# Loop acids and a helical groove: mutations in a minibinder for a rhodanese-like domain

An aspartate dominates the site studied here. It lies in an exposed loop of the target, beside other acidic residues, and offers a binder a concentrated patch of negative charge. The target is the rhodanese-like domain-containing protein from *Rozella allomycis*, and the binder is a 71-residue helical minibinder. All structures and outcomes below were computed, by predicting each complex and judging its interface; none was measured.

Target sequence: MQYVTASDLANLIRKESGNPTKTYEIIDMRDDDYVDGKIVDSINIPSEEFTEEVATRLCEKLKNKSLVIFHCHLSQVKHELGFYKVRGPSAAKLYENIIKDEGRDIFMQKIAVLEGGFSKWRNLFEHDADLYQNI

Starting binder sequence: QAYVSMEELRRRFAQMPDSELLRRSLEIYREYRRRAGETSPGGRRLRAYLLAAFRLGFRQWRRRRVAAYLA

A model of the two together, with the target as the first chain:
Amino acid sequence: MQYVTASDLANLIRKESGNPTKTYEIIDMRDDDYVDGKIVDSINIPSEEFTEEVATRLCEKLKNKSLVIFHCHLSQVKHELGFYKVRGPSAAKLYENIIKDEGRDIFMQKIAVLEGGFSKWRNLFEHDADLYQNI
Amino acid sequence: QAYVSMEELRRRFAQMPDSELLRRSLEIYREYRRRAGETSPGGRRLRAYLLAAFRLGFRQWRRRRVAAYLA
């Protein structure tokens, strides 16, 4: 599992804009906080619905994608212990574990988390219709 | 107050097409947000009702979308 920046993802989206088939998929893990807007072409699968069964079906659906990016609303939540709340990273980890359990080569598909989450994306791009859309 | 019950709302939401369910759910959420400053007991009850109604409709819409996407 790796991280991608908002800038790098924006460049990828623009590069493949207009293509009927994308090499990537963006999975938005937001729950009830999925209310303002979204990254263009992203698919919301709420973290509360992201069971092992759902993740297994997602792995099969996306098997031919080169890159799968998970994100949530908050980039991170700092605690006294220095760890971060991570619906996105947790989903990415479950997804990655299923790939390994199925015996698939985990290096054939990059699994990433969007650095800064939707919060940073909105701050940077909420006025850019190529990158941001209404729900 | 004579609010529609959650059970009746669930039945009504179940009959709505996806786009209507989304639109109605988001309208409920916007009304909830407009009332953010209401601190009276009646105001708090209404806001709690609106939030519950939003969650019921919006979660159902999201479940439909997840099922369709993974089908």

The aspartate is the target's Asp32. Around it lie the target's Asp31, Tyr34 and Val35, with Glu48 and Glu49 nearby on a helix. Further along, Ile43, Ile45, Arg57, Leu58 and Lys61 form a more greasy surface. The binder met the site mainly with its third helix: Arg55, Arg59 and Arg62 faced the acids, while Tyr69 and Leu70 covered the greasy end. Leu22 and Tyr29, on its second helix, added contacts with the target's Ile135 and Val35.

## F58I

Following F58I, predicted binding to the target was reduced, and the working design stayed as it was. Phe58, on the binder's third helix, had rested against the target's Tyr34. Ile58 made no lasting contact with the target, and the salt bridge between the binder's Arg63 and the target's Glu49 also disappeared. A likely reason is that isoleucine, though hydrophobic, has no aromatic ring to set against the tyrosine.

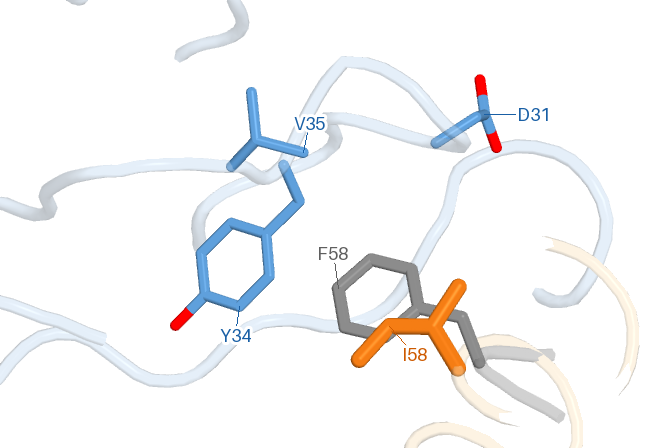
F58I beside the target's Asp31, Tyr34 and Val35, with the old side chain in gray, the new one in orange and target residues in blue. Only one of the repeated predictions is pictured each time, with dashes for its possible hydrogen bonds; some don't hold up in repeat predictions, and the text doesn't count them.

## G57A

The flag on G57A was a predicted no-op for affinity, and the mutation was not carried forward. Residue 57 lies on the third helix but touched nothing on the target, either as glycine or as alanine. The binder's Arg62 lost its salt bridge with the target's Glu48, yet the prediction barely moved. A methyl group away from the interface probably had little to act on.

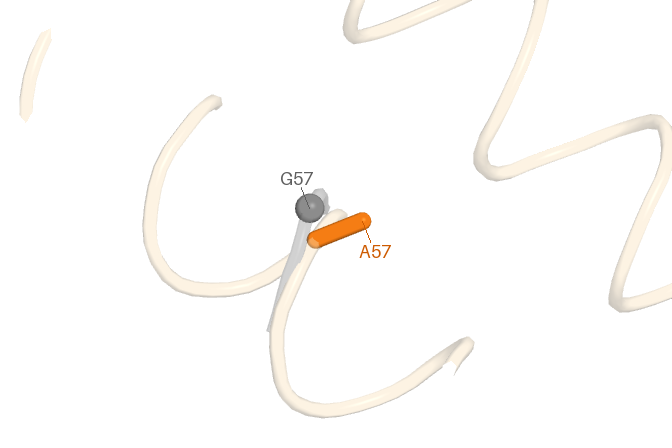
G57A, with no target residue close enough to be drawn.

## W61Y + V66A

For the binder carrying W61Y + V66A, the predicted association with the target was favored over the working design, which it replaced. Both positions are on the third helix. Trp61 had leaned on the target's Tyr34, whereas Tyr61 had no steady partner. Val66 had packed against the target's Ile45; Ala66 made only light contact with Asn44, Ile45 and Pro46.

Elsewhere, the binder's Arg62 gained packing on Tyr34 and Leu70 gained packing on Ile45. Arg62 lost its salt bridge with Glu48, and Tyr69 lost both its hydrogen bond to Glu25 and its packing on Ile45. This mixed tally does not explain the gain, and the two mutations were not separated.

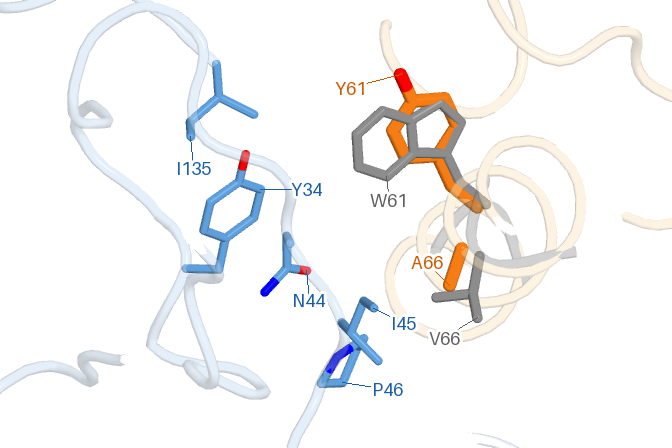
W61Y and V66A near the target's Tyr34, Asn44, Ile45, Pro46 and Ile135.

## R55E + A67L

Following R55E + A67L, predicted binding to the target was greatly reduced, so the working design was kept. Arg55, on the third helix, had packed on the target's Asp32 and formed a salt bridge with it. Glu55 instead placed a negative charge close to that aspartate, and repulsion is a plausible cause of the loss. Residue 67 had only grazed the target's Arg57 as alanine and made no steady contact as leucine. The binder's Tyr29 also lost its packing on Val35. The share owed to each mutation remains unknown.

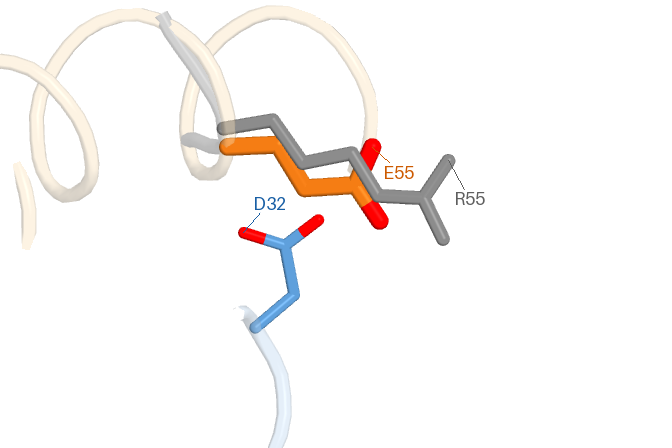
R55E beside the target's Asp32.

## L70K

The flag on L70K was a large predicted loss of affinity, and the working design did not change. Leu70, near the end of the third helix, had packed against the target's Ile45, Arg57 and Leu58, while its backbone hydrogen-bonded to Arg57. With Lys70, the binder could no longer be placed reliably on the target. Putting a positive charge in a largely greasy contact, close to the target's own Arg57, probably carried a heavy cost.

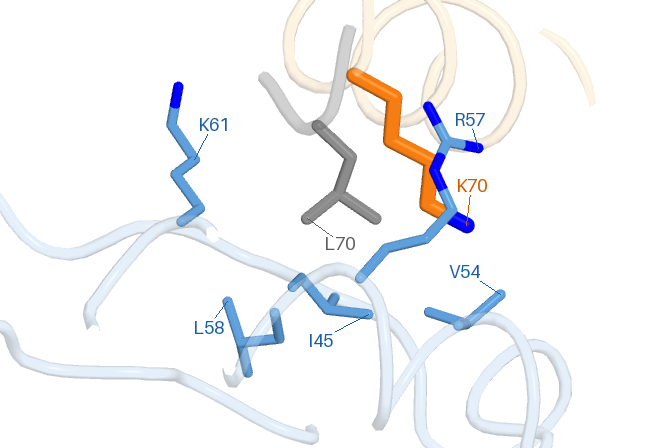
L70K, laid onto the earlier design's pose, near the target's Ile45, Val54, Arg57, Leu58 and Lys61.

## Y69L

For the binder carrying Y69L, the predicted association with the target was strongly disfavored relative to the working design, which remained in place. Tyr69 had packed on the target's Ile43 and Lys61, and its backbone had hydrogen-bonded to Lys61. The leucine variant gave no dependable placement, so its new contacts cannot be read. Leucine is greasy too, which suggests that the aromatic ring or hydroxyl of tyrosine mattered here.

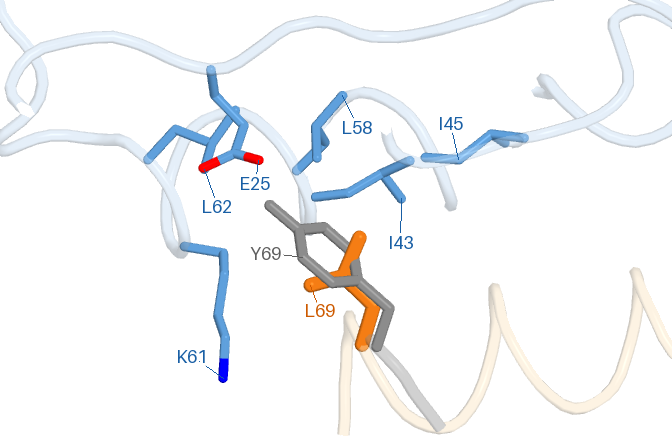
Y69L near the target's Glu25, Ile43, Ile45, Leu58, Lys61 and Leu62.

## R62A

Following R62A, predicted binding to the target was reduced, and the mutation was set aside. Arg62, midway along the third helix, had hydrogen-bonded to the backbone of the target's Asp31, formed a salt bridge with Asp32, and packed on Asp31, Tyr34 and Pro46. Ala62 only brushed Asn44 and Pro46. The binder's Arg59 also lost its salt bridge with Asp32, while Tyr29 gained a hydrogen bond to Asp36. Alanine has no polar group in its side chain to replace what arginine supplied, which probably accounts for the drop.

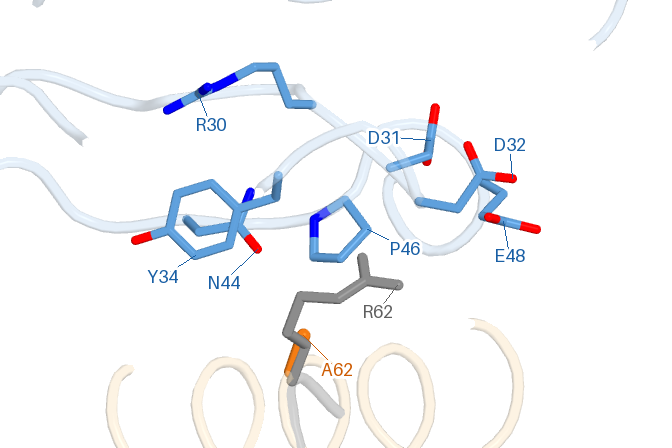
R62A near the target's Arg30, Asp31, Asp32, Tyr34, Asn44, Pro46 and Glu48.

## Y29M + L70P

The flag on Y29M + L70P was a large predicted loss of affinity, leaving the working design unchanged. Tyr29, on the second helix, had packed on the target's Val35; Leu70 had held its contacts with Ile45, Arg57 and Leu58. Neither new residue could be located with confidence against the target. Proline commonly disrupts helices and cannot donate a backbone hydrogen bond, so L70P is a reasonable suspect, but this round did not isolate it from Y29M.

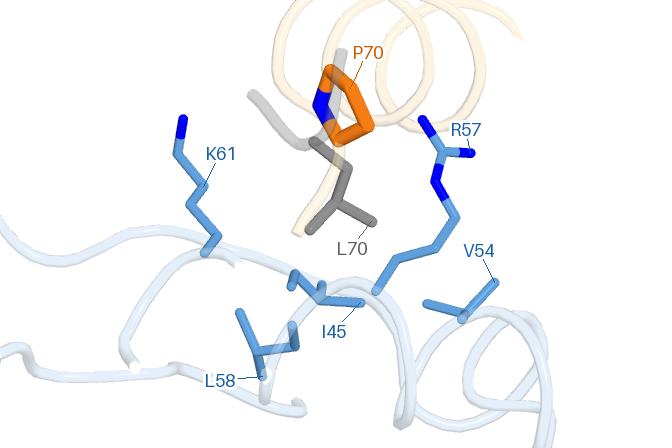
L70P, laid onto the earlier design's pose, near the target's Ile45, Val54, Arg57, Leu58 and Lys61.

## R62Q

For the binder carrying R62Q, the predicted association with the target was favored over the working design, and the mutation was carried forward. Gln62 gave up arginine's salt bridge with the target's Asp32 and its packing on Asp31 and Tyr34. It kept the hydrogen bond to the backbone of Asp31 and the packing on Pro46, and added a hydrogen bond to Asn44. The binder's Phe58 also gained packing on Val35, and Arg59 on Glu48. Glutamine's uncharged amide probably suited this mixed polar spot, where hydrogen bonds could stand in for charge pairing.

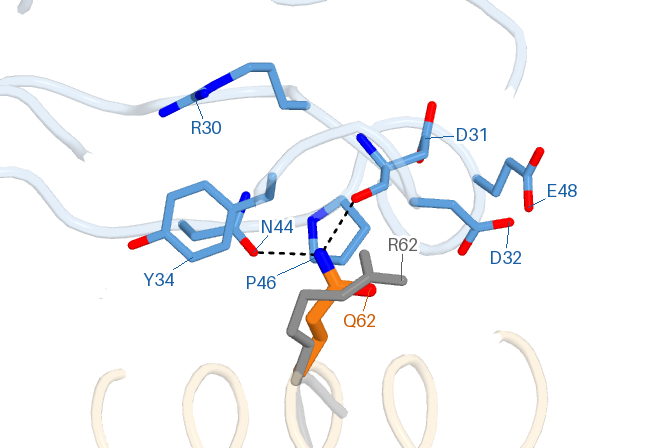
R62Q near the target's Arg30, Asp31, Asp32, Tyr34, Asn44, Pro46 and Glu48.

## V4P

Following V4P, predicted binding to the target was essentially unaltered, and the working design was retained. Residue 4 sits in a loop near the start of the binder and had no steady contact with the target before or after the mutation. Its distance from the interface is the likely reason.

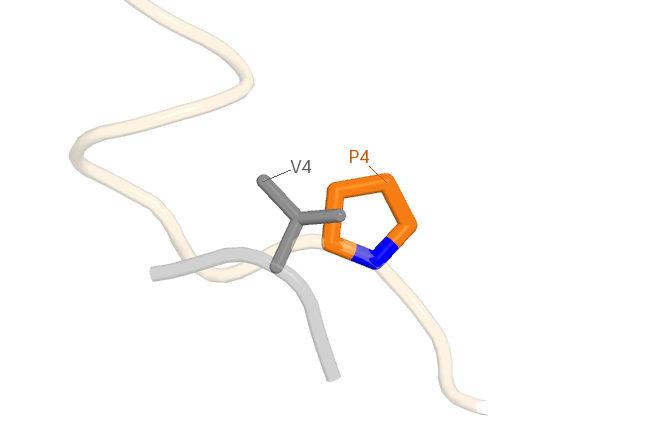
V4P, with no target residue close enough to be drawn.

## L46Y

The flag on L46Y was a predicted no-op for affinity, so the mutation was not adopted. Although residue 46 belongs to the third helix, neither leucine nor tyrosine touched the target there. The larger, more polar side chain apparently had no partner to engage.

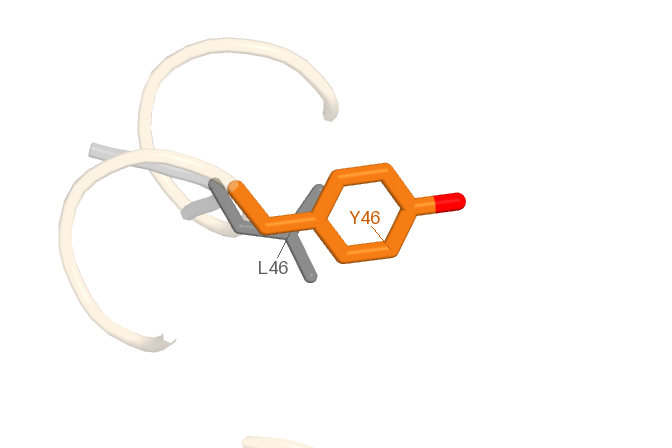
L46Y, with no target residue close enough to be drawn.

## F58H

For the binder carrying F58H, the predicted association with the target was favored over the working design, and His58 was carried forward. Phe58 had by now packed on the target's Asp32, Tyr34 and Val35. His58 kept the first two contacts and added a hydrogen bond to the backbone of Tyr34. It lost the contact with Val35, which the binder's Leu26 picked up; Arg59 lost its packing on Glu48. Histidine is both aromatic and polar, a combination that probably suited a tyrosine beside an acid.

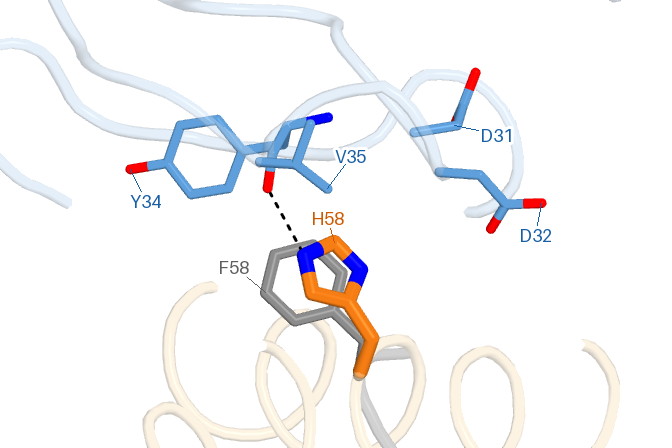
F58H near the target's Asp31, Asp32, Tyr34 and Val35.

## Y29I + R59K

Following Y29I + R59K, predicted binding to the target was about unaltered, and neither mutation was kept. Ile29 exchanged tyrosine's packing on the target's Val35 for packing on Leu81. Lys59 preserved the salt bridges with Asp32 and Glu48, as expected of another positively charged residue. The binder's Arg33 also gained a salt bridge with Asp36. Because the mutations came together, small opposing effects could be hidden.

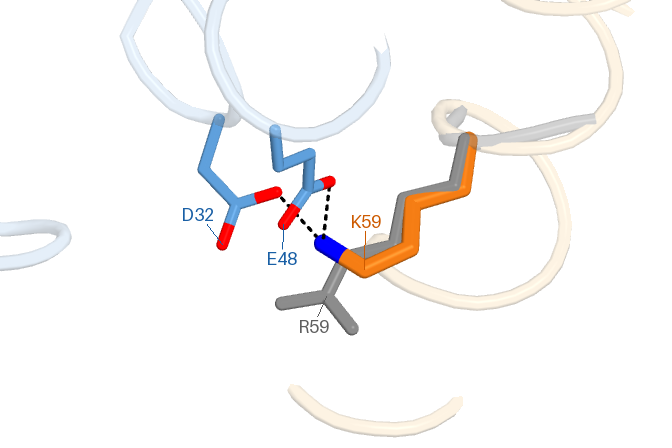
R59K near the target's Asp32 and Glu48.

## R55Y + Y69L

The flag on R55Y + Y69L was a large predicted loss of affinity, and the working design stood. Arg55 had paired with the target's Asp32, while Tyr69 had packed on Ile43 and Lys61. The variant had no trustworthy placement on the target. Y69L had already brought a similar loss by itself, which may be enough to explain this one; the effect of R55Y cannot be judged.

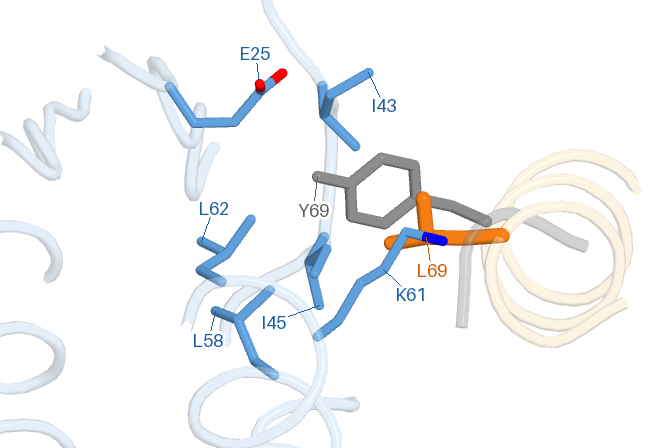
Y69L, laid onto the earlier design's pose, near the target's Glu25, Ile43, Ile45, Leu58, Lys61 and Leu62.

## R63A

For the binder carrying R63A, the predicted association with the target was on par with the working design, which was left alone. Arg63, on the third helix, had packed on the target's Glu49 and formed a salt bridge with it; Ala63 only grazed that residue. The backbone of the binder's Leu70 gained a hydrogen bond to Arg57. The lost charge pair apparently contributed little, perhaps because it was exposed to water.

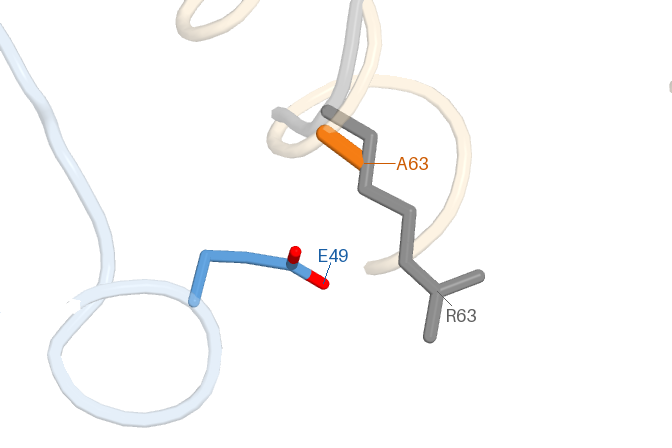
R63A beside the target's Glu49.

## A66Q

Following A66Q, predicted binding to the target was close to unaltered, and Ala66 was retained. Both alanine and glutamine packed on the target's Ile45, and the backbone of Leu70 again gained a hydrogen bond to Arg57. Glutamine's added polar group found no recorded partner of its own, which fits the flat result.

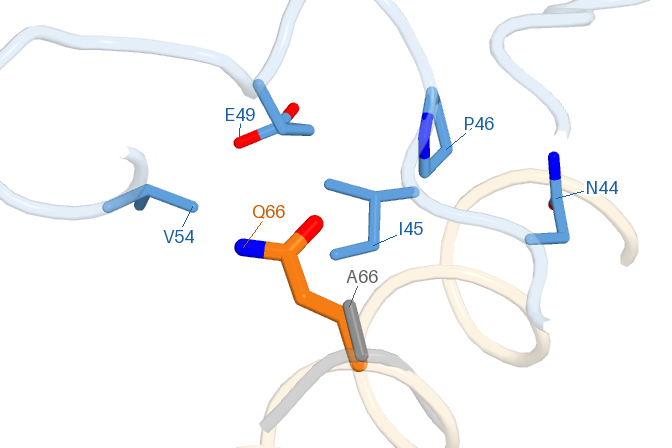
A66Q near the target's Asn44, Ile45, Pro46, Glu49 and Val54.

## R55Q

The flag on R55Q was a predicted no-op for affinity, and Arg55 stayed. Arginine's packing and salt bridge with the target's Asp32 gave way to a single hydrogen bond from Gln55 to the same residue. A neutral polar side chain could evidently still satisfy the aspartate in the model.

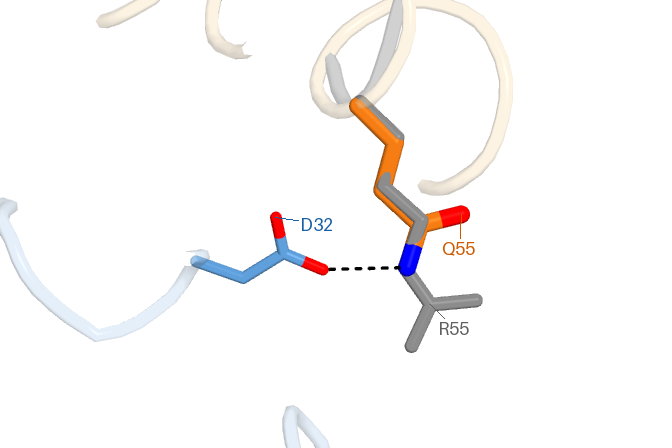
R55Q beside the target's Asp32.

## The final design

The best design overall was the one that emerged from F58H. It carried W61Y, V66A, R62Q and F58H, and its predicted binding was far better than that of the starting binder. The model placed its interface with confidence, though whether it binds in reality is unknown.

Final binder sequence: QAYVSMEELRRRFAQMPDSELLRRSLEIYREYRRRAGETSPGGRRLRAYLLAAFRLGHRQYQRRRAAAYLA

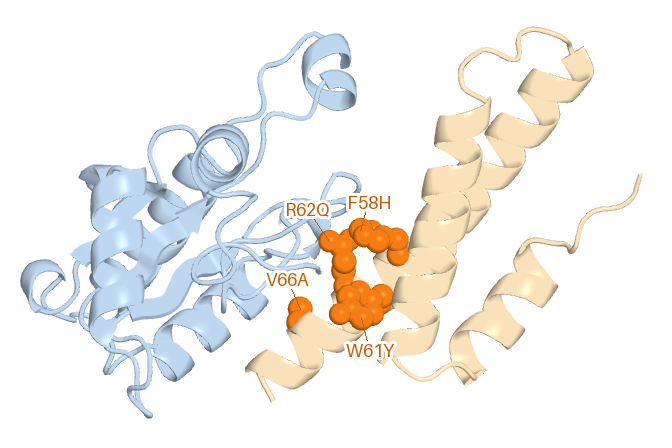
The whole final complex, with the target in pale blue, the binder in pale orange and the side chains that differ from the start as orange spheres.

## What this target wants from a binder

The predictions favor a third helix that serves two different surfaces. At the greasy end, they favor Tyr69 and Leu70. Y69L and L70K were each strongly unfavorable alone, so a plain greasy substitute at 69 or a charge at 70 is best avoided. Proline at 70 also looks risky, although it was tried only alongside Y29M.

Near the loop, the predictions favor an aromatic residue at 58, with histidine ahead of phenylalanine and isoleucine behind both. At 62 they favor a polar side chain that can hydrogen-bond: glutamine ranked above arginine, and alanine fell below it.

Facing Asp32, position 55 accepted arginine or glutamine. Glutamate there is best avoided on grounds of charge, though its poor result was shared with A67L. Lysine appeared able to replace arginine at 59, with the caveat that it was tested together with Y29I.

Other positions seem more forgiving. Arg63 was dispensable in the model, and residue 66 tolerated alanine or glutamine. The gain from W61Y + V66A belongs to the pair, since neither was tested alone. Positions 4, 46 and 57, away from the target, offered no predicted advantage through the mutations tried.